Engineer: The target is a zinc-dependent protease from Clostridia, possibly a single domain of it: MLFNSKVEVLMQEDTVVVYISQGLSEESRKQAIKEALIKLYRQRFAEIVKERIEKYSLQLKVAPCKVVIKDQKTRWGSCSKKGNINLNWRLVMAPIDIIDYVVVHELCHLKFMNHSKDFWNLVKSILPNYTEGREWLKVNGNRLGI

The starting minibinder is: MRTREEVLREILRAIRRAIRRERRSPDRRRARKVLRALREAEREARRQLERAEDLGSGPPRGLRVESEDYTVLAGPQPEGPVLIVAIIE

In silico complex, binder last:
Amino acid sequence: MLFNSKVEVLMQEDTVVVYISQGLSEESRKQAIKEALIKLYRQRFAEIVKERIEKYSLQLKVAPCKVVIKDQKTRWGSCSKKGNINLNWRLVMAPIDIIDYVVVHELCHLKFMNHSKDFWNLVKSILPNYTEGREWLKVNGNRLGI
Amino acid sequence: MRTREEVLREILRAIRRAIRRERRSPDRRRARKVLRALREAEREARRQLERAEDLGSGPPRGLRVESEDYTVLAGPQPEGPVLIVAIIE
């Protein structure tokens, strides 16, 4: 074997160190760096989500069953009837106001499963300018990624 | 909206934290390589801060510093930058 495929990843708070064997092709090296960046972004997003979920759950007087960080191609978040909330890690690349909009949107589903008038009134009661967040994602969501 | 200057200062702080952390690493051979990469990234961040042209009004951008033996990437995030240090060994 003329190549060494060894890649070692060390996660350190806000830093990822990647050790790459000289035997890896340039394309494999780029892929390894991309994967390390995704891991760091998911970790950072989980930390942000924990804080934002705690804050808004208190304001809304709700408690999700669990919150999961996911890699979803078609949506920024979801809420099941059991109260399981899923959030797309790519949101870590958006401004905090946009993250808050998605968090509040999904938490409000714990009270109203449909996008009724009551649902949007609840969202508005927490985030009076929520339509800006919705429009931002419509315009910019395609750009959130690596 | 955060300015490019603010982003670069946040990145510089992250690089300095990483340098302090790495100076205490017990693996001295690897630490030496990581520290060299981080110090080059620190120099580049300072250089961009000192240049008015590099502080333009466009959207905030991260930092990318590359060499034959390493790559350092730093990008802005709501809670501060994330830093990738890739070392060829």

Analyst: Every structure and every effect on binding here is a computational prediction, not a measurement.

Engineer: Binder loop residue Glu79 rests against the target's Ile48, close to the like-charged Glu51. Does the Glu79Leu candidate retain less affinity than the starting design, our reference?

Analyst: No, its predicted affinity is about the same, so the reference stays. Leucine keeps the Ile48 contact and removes the charge opposition, but binder Pro78 loses the target's Ile96. These effects may cancel.

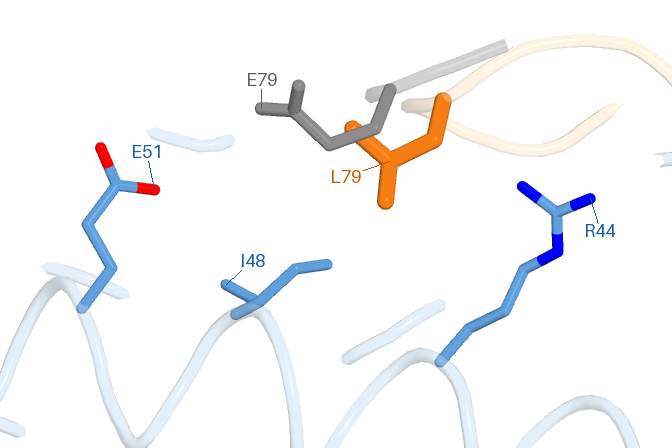
Glu79Leu, with the old side chain gray, the new one orange, and target Arg44, Ile48 and Glu51 blue. Each close-up shows one of several predicted models, with close polar atoms joined by dashes; some don't hold up in repeat predictions, and the text doesn't count them.

Engineer: Val85, in the binder's third strand, forms backbone hydrogen bonds with target Val16 and Val18. Would Val85Tyr be an affinity-maturing substitution?

Analyst: No, it erodes predicted affinity and is dropped. Tyrosine meets target Val16 and Leu37 and hydrogen-bonds to Tyr41, but the backbone pairing at this position disappears, as do contacts with target Ile20, Val92 and Ile96. Accommodating the ring probably shifts the strand.

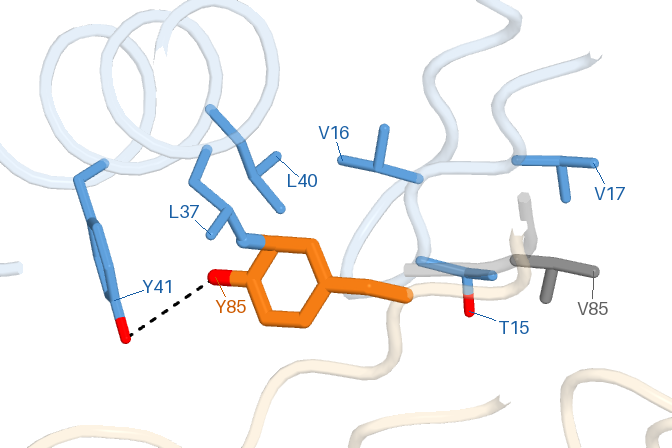
Val85Tyr beside target Val16, Leu37 and Tyr41.

Engineer: Suppose Glu79Gly removes the binder side chain lying against target Ile48. Does that make a poorer binder?

Analyst: No, it is predicted to be about as good, and glutamate stays. Glycine only grazes target Arg44, while binder Pro78 gains a backbone hydrogen bond to that arginine. The side chain at 79 seems dispensable.

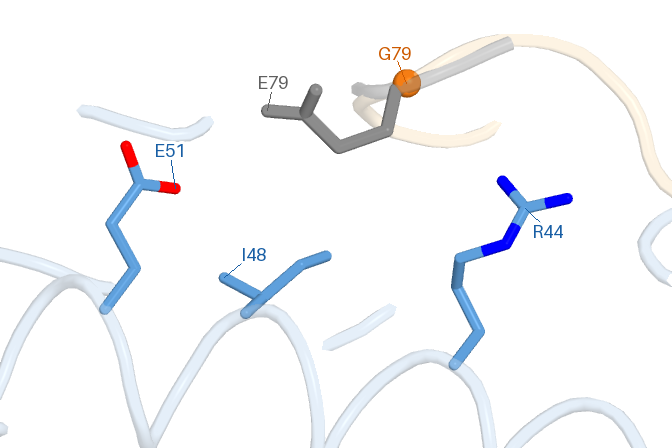
Glu79Gly with target Arg44, Ile48 and Glu51.

Engineer: Glu68 sits in a binder loop and has no lasting contact with the target. Does Glu68Val disrupt association?

Analyst: Yes, predicted association is severely disrupted, so it is rejected. The candidate has no reliable bound arrangement, and the contacts do not explain why. A branched hydrophobic residue may disturb the loop's shape.

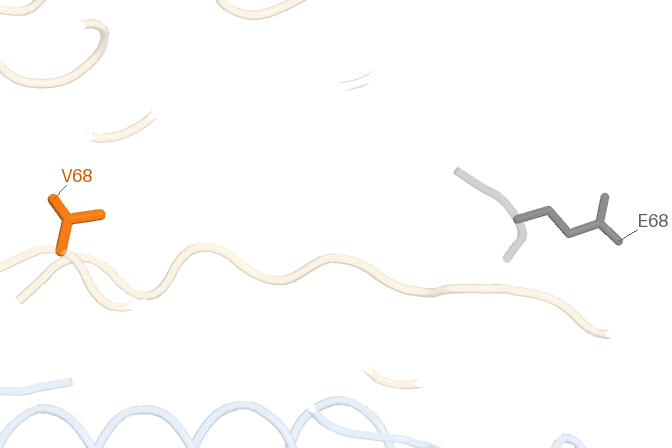
Glu68Val overlaid on the reference pose, with no target residue near enough to draw.

Engineer: At that same noncontacting position, does Glu68Asp help or hurt?

Analyst: Neither, by prediction, and the reference holds. Aspartate also makes no steady contact. Set beside valine, it suggests that this loop prefers a polar or acidic residue, with length mattering little.

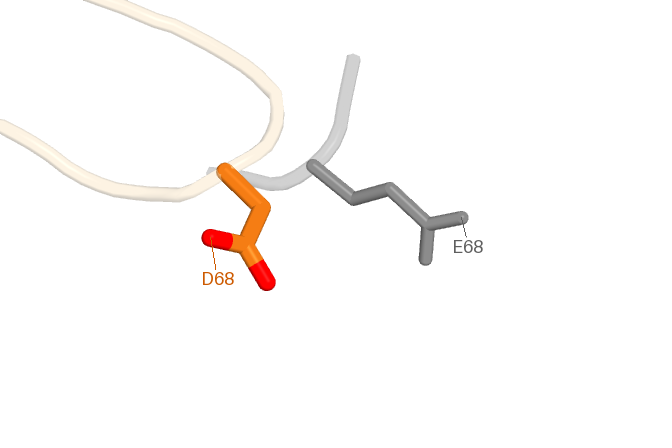
Glu68Asp, with no target residue within drawing range.

Engineer: Glu89 ends the binder's third strand, lying against target Tyr19 and pairing with the backbone of Ile20 and Gln22. Does the Glu89His candidate retain less affinity?

Analyst: Yes, far less is predicted, and it is discarded. No confident complex emerges, so there are no new contacts to interpret. Perhaps the ring fits poorly where a flexible side chain lets the strand end pair.

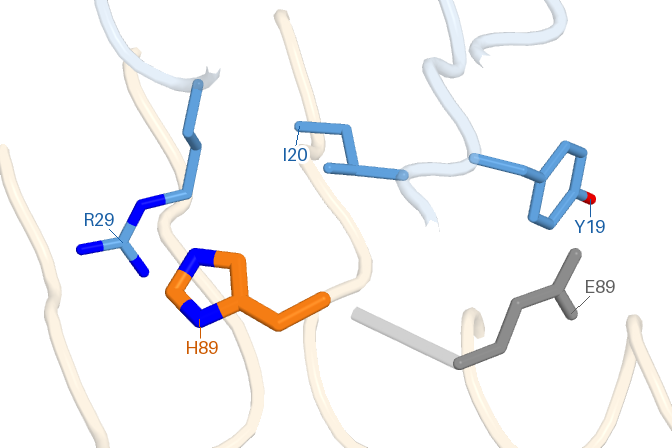
Glu89His overlaid on the reference pose, with target Tyr19, Ile20 and Arg29.

Engineer: Ile84, in the same binder strand, nestles against target Val16 and Leu37. Would Ile84Val mature affinity?

Analyst: Yes, predicted affinity improves, and this candidate becomes the reference. Valine keeps both contacts with one carbon fewer. The contacts alone do not explain the gain, but a smaller hydrophobic side chain may sit more easily between the target's strand and helix.

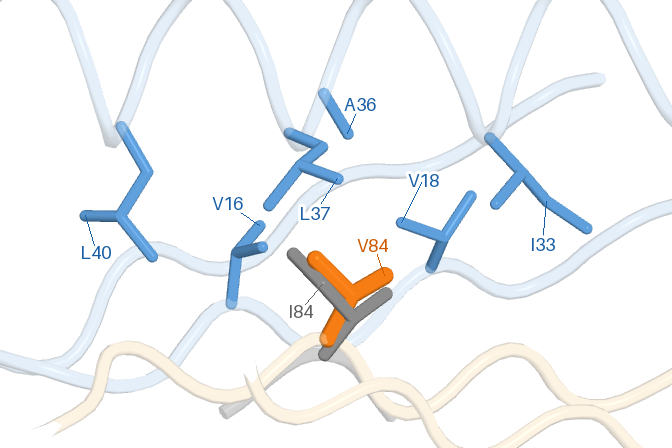
Ile84Val among target Val16, Val18, Ile33 and Leu37.

Engineer: Binder Val82, also in that strand, touches Leu40, Tyr41 and Arg44 on a target helix. Suppose Val82Thr is present. Is the binder poorer?

Analyst: Yes, it is predicted to be poorer, so valine stays. Threonine gives up that packing and only brushes target Asp14. Binder Pro78 and Glu79 gain contacts with target Met93 and Ile48, without making up the loss. Threonine resembles valine in shape, so its hydroxyl is probably unwelcome on this largely nonpolar patch.

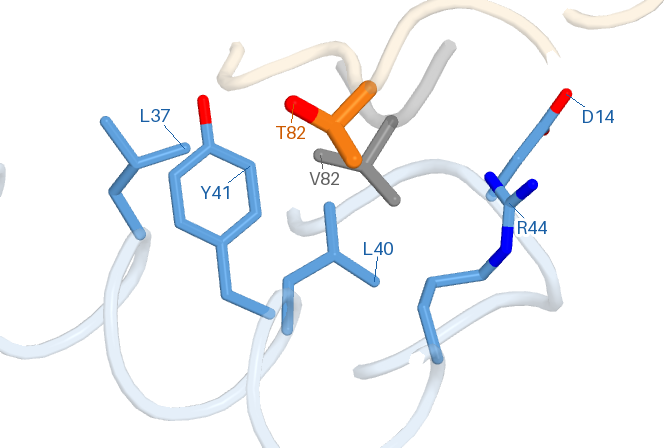
Val82Thr with target Asp14, Leu40, Tyr41 and Arg44.

Engineer: In the reference, binder loop residue Gln77 leans on target Arg44 and Val92. Does Gln77Gly disrupt association?

Analyst: No, predicted association is promoted, and the new reference carries Gln77Gly+Ile84Val. Glycine hardly reaches Val92, but its binder neighbors gain contacts, Pro76 with target Met93 and Pro78 with Val92. Glycine's small size and backbone freedom may let both prolines settle onto the hydrophobic surface.

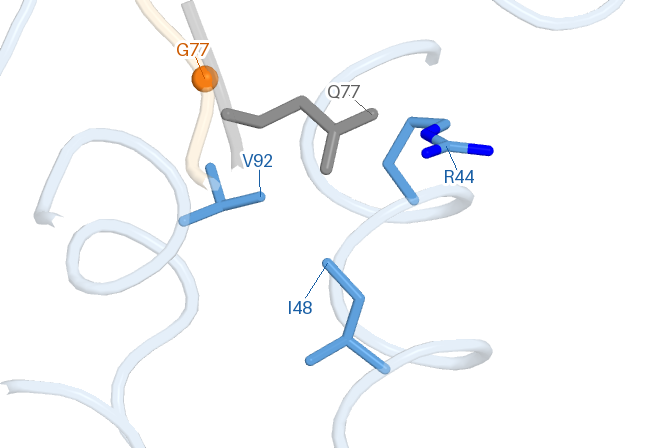
Gln77Gly near target Arg44, Ile48 and Val92.

Engineer: Binder Val82 now sits against target Leu40 and Tyr41. Does Val82Ala help or hurt?

Analyst: Neither, as computed, so it is not adopted. Alanine reaches both residues too. Given the threonine result, nonpolar character seems to matter more here than bulk.

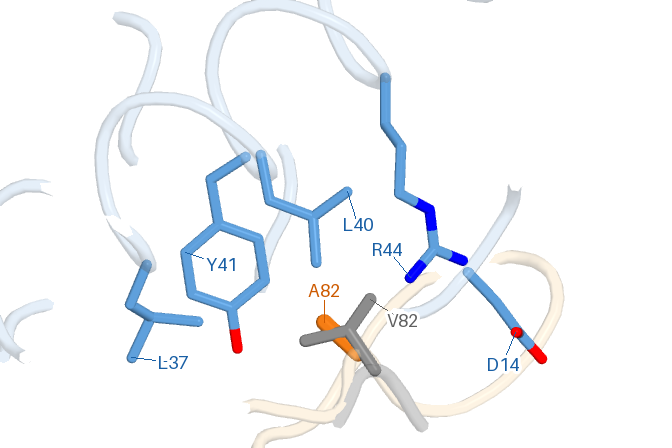
Val82Ala facing target Leu40, Tyr41 and Arg44.

Engineer: Ile88, late in the binder's third strand, contacts target Ile20, Gln22 and Arg29. Does the Ile88Asn candidate retain less affinity?

Analyst: No, it is expected to retain about the same, and isoleucine stays. Asparagine hydrogen-bonds to Arg29, and binder Thr71 gains a hydrogen bond to that arginine as well. These polar contacts may offset the lost packing.

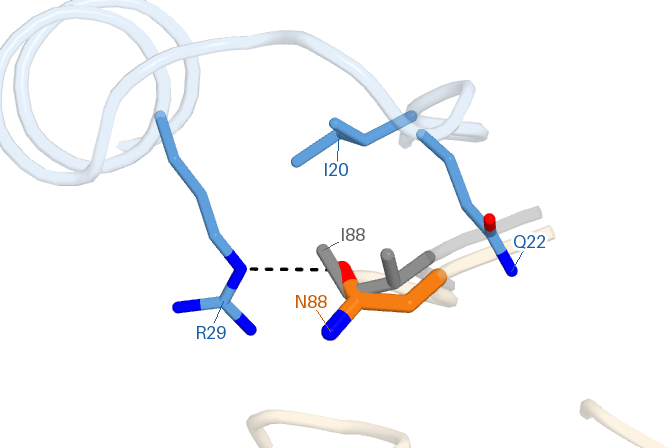
Ile88Asn with target Ile20, Gln22 and Arg29.

Engineer: Back at binder Val85, paired with the backbone of target Val16 and Val18, would Val85Ile count as affinity-maturing?

Analyst: No, modelled affinity stays flat and the reference is unchanged. Isoleucine preserves the pairing and adds a contact with target Val17. Unlike tyrosine, it shares valine's strand-favoring beta branch, which probably helps keep the backbone aligned.

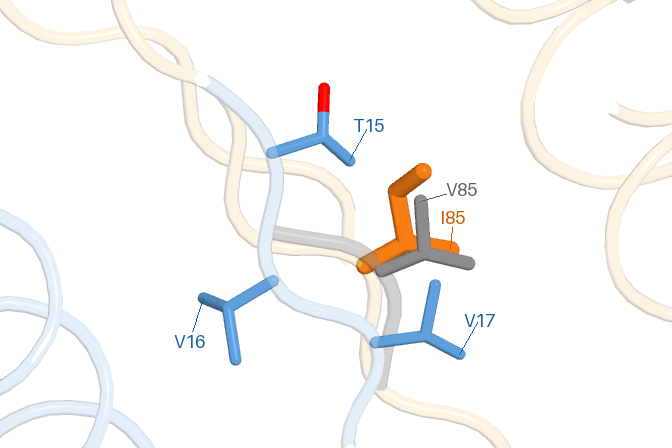
Val85Ile alongside target Thr15, Val16 and Val17.

Engineer: Binder strand residue Leu83 pairs with the backbone of target Asp14 and Val16 and touches Thr15. Suppose it becomes Leu83Tyr. Is that a poorer binder?

Analyst: Yes, a far poorer one in the prediction, so leucine stays. Tyrosine keeps those contacts and adds a hydrogen bond to Thr15, while binder Pro76 loses target Met93. The ring may unsettle the nearby loop, though the contacts hardly explain so large a drop.

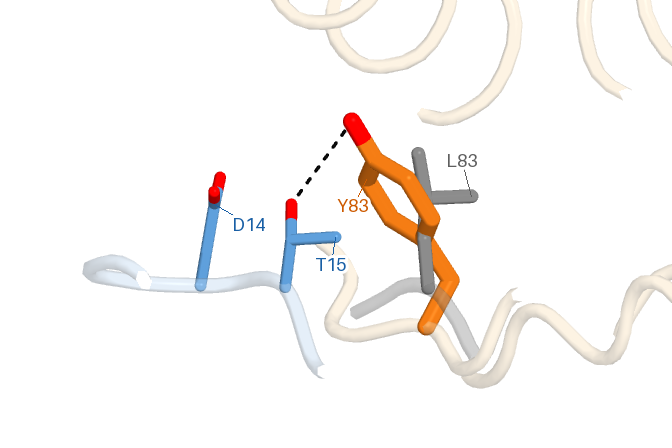
Leu83Tyr next to target Asp14 and Thr15.

Engineer: Does Val82Asp, at the binder position resting on target Leu40 and Tyr41, disrupt association?

Analyst: Yes, computed association suffers greatly, and it is rejected. The binder can no longer be placed with confidence. Burying a charge on this patch is probably costly, consistent with threonine faring badly and alanine being tolerated.

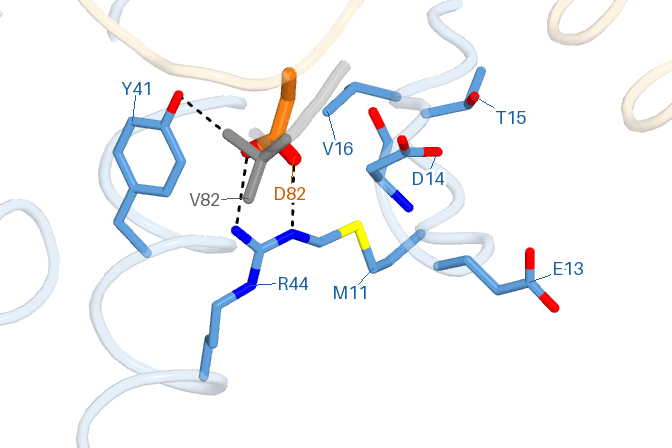
Val82Asp with target Glu13, Asp14, Tyr41 and Arg44.

Engineer: Arg64, in the binder's first strand, makes no persistent target contact. Does Arg64Lys help or hurt?

Analyst: Neither is predicted, and arginine remains. Lysine also stays off the target and keeps the positive charge, so presumably little changes.

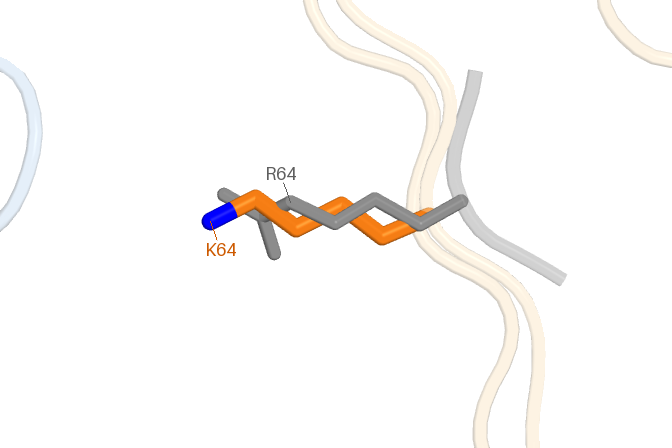
Arg64Lys, with no target residue close enough to show.

Engineer: Binder Glu89 still touches target Tyr19 and pairs with Ile20 and Gln22. Does the Glu89Gln candidate hold less affinity than the reference?

Analyst: No, predicted affinity is about equal, and glutamate is kept. Glutamine preserves all those contacts. The negative charge therefore seems unnecessary, which points toward shape as histidine's problem.

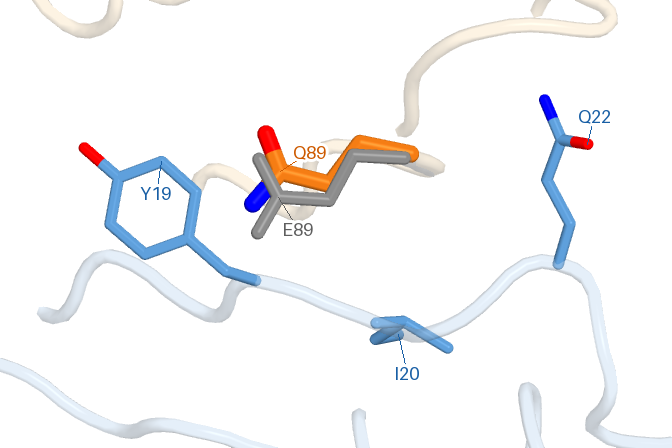
Glu89Gln beside target Tyr19, Ile20 and Gln22.

Engineer: Binder loop residue Pro76 lies against target Met93, and its backbone hydrogen-bonds to Tyr41. Would Pro76Trp mature affinity?

Analyst: No, it erodes predicted affinity and is dropped. Tryptophan keeps both contacts, and binder Pro59 newly meets target Trp136, Arg143 and Leu144. However, binder Pro78 loses target Val92, and binder Glu79 loses its salt bridge to target Arg44. Proline's rigid ring may be what positions those neighbors.

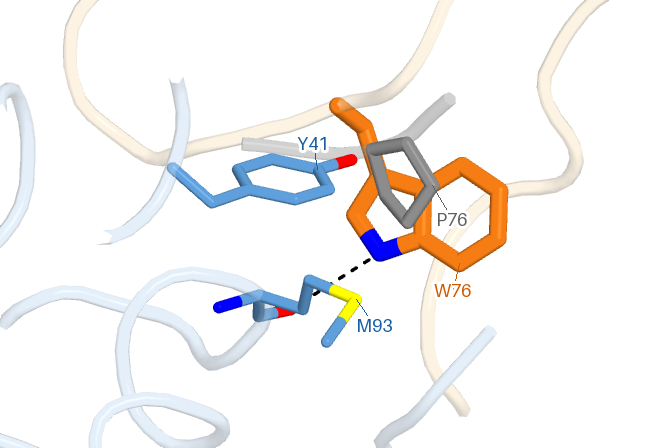
Pro76Trp with target Tyr41 and Met93.

Engineer: Suppose Pro76Val replaces that same proline beside target Tyr41 and Met93. Does the binder become poorer?

Analyst: Yes, much poorer by prediction, so proline stays. Valine makes no steady target contact. Binder Pro78 loses target Ile48 and Ile99, and binder Thr71 loses target Ile33. New contacts from binder Glu79 and Pro81 do not compensate. Both replacements suggest that the loop needs proline's geometry more than just a hydrophobic residue.

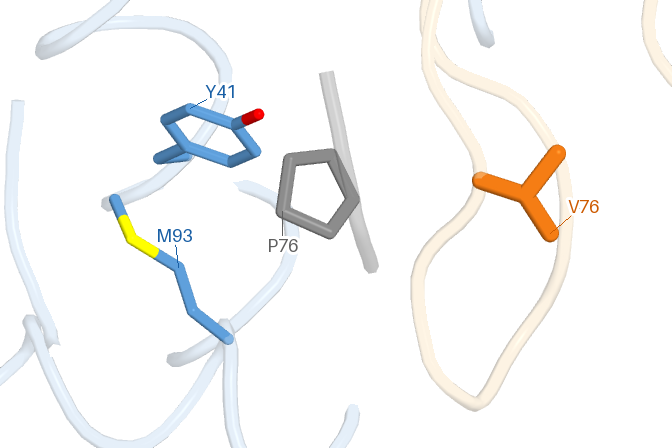
Pro76Val near target Tyr41 and Met93.

Engineer: Glu22, in the binder's first helix, only skims target Gln12 and Tyr19. Does Glu22Met disrupt association?

Analyst: No, modelled association is essentially unaffected, and the reference stands. Methionine lightly brushes target Gln12 and Val17, so this position is probably too peripheral to matter much.

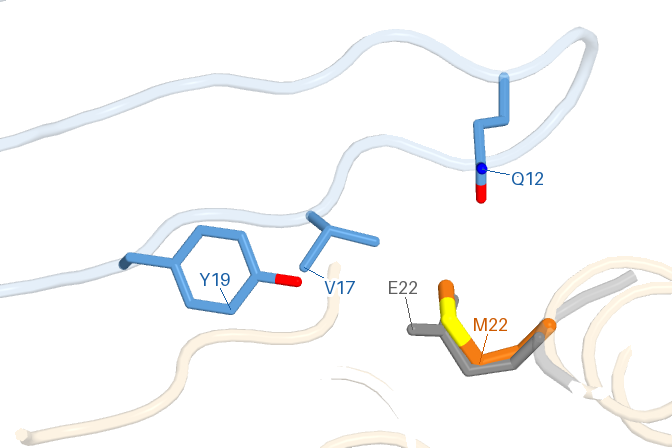
Glu22Met with target Gln12, Val17 and Tyr19.

Engineer: Which design is best overall?

Analyst: Gln77Gly+Ile84Val, which has a confidently modelled interface and is predicted to bind far better than the start: MRTREEVLREILRAIRRAIRRERRSPDRRRARKVLRALREAEREARRQLERAEDLGSGPPRGLRVESEDYTVLAGPGPEGPVLVVAIIE

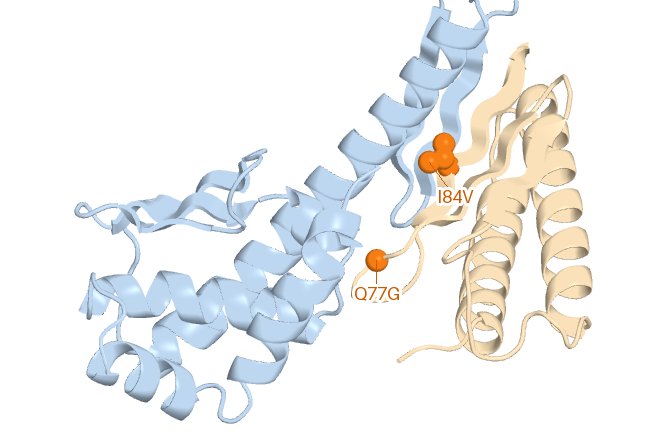
The whole final complex, with the target pale blue, the binder pale orange and the substitutions Gln77Gly+Ile84Val marked by orange spheres.

Engineer: What does this target want from a binder?

Analyst: The predictions favor a binder strand whose residues 83, 85, 87 and 89 pair with the target's backbone from Asp14 to Gln22. Facing the target's helix, they favor small nonpolar side chains: valine or alanine at 82, and valine over isoleucine at 84. Leucine suits 83, valine or isoleucine suits 85, and glutamate or glutamine suits 89.

In the preceding binder loop, they favor Pro76, Gly77 and Pro78, with the prolines covering target Ile48, Val92, Met93, Ile96 and Ile99. Binder Arg17, Arg21 and Arg30 add modelled salt bridges to the target's acidic Glu8, Glu13 and Asp14, though no substitution tests their worth. Binder positions 22, 64, 79 and 88 tolerate the changes tried.

The predictions disfavor polar or charged residues at 82, tyrosine at 83 or 85, histidine at 89, replacing Pro76, and valine at 68, even though that position lies off the interface. Extra contacts bring no predicted benefit when they cost strand pairing or loop packing.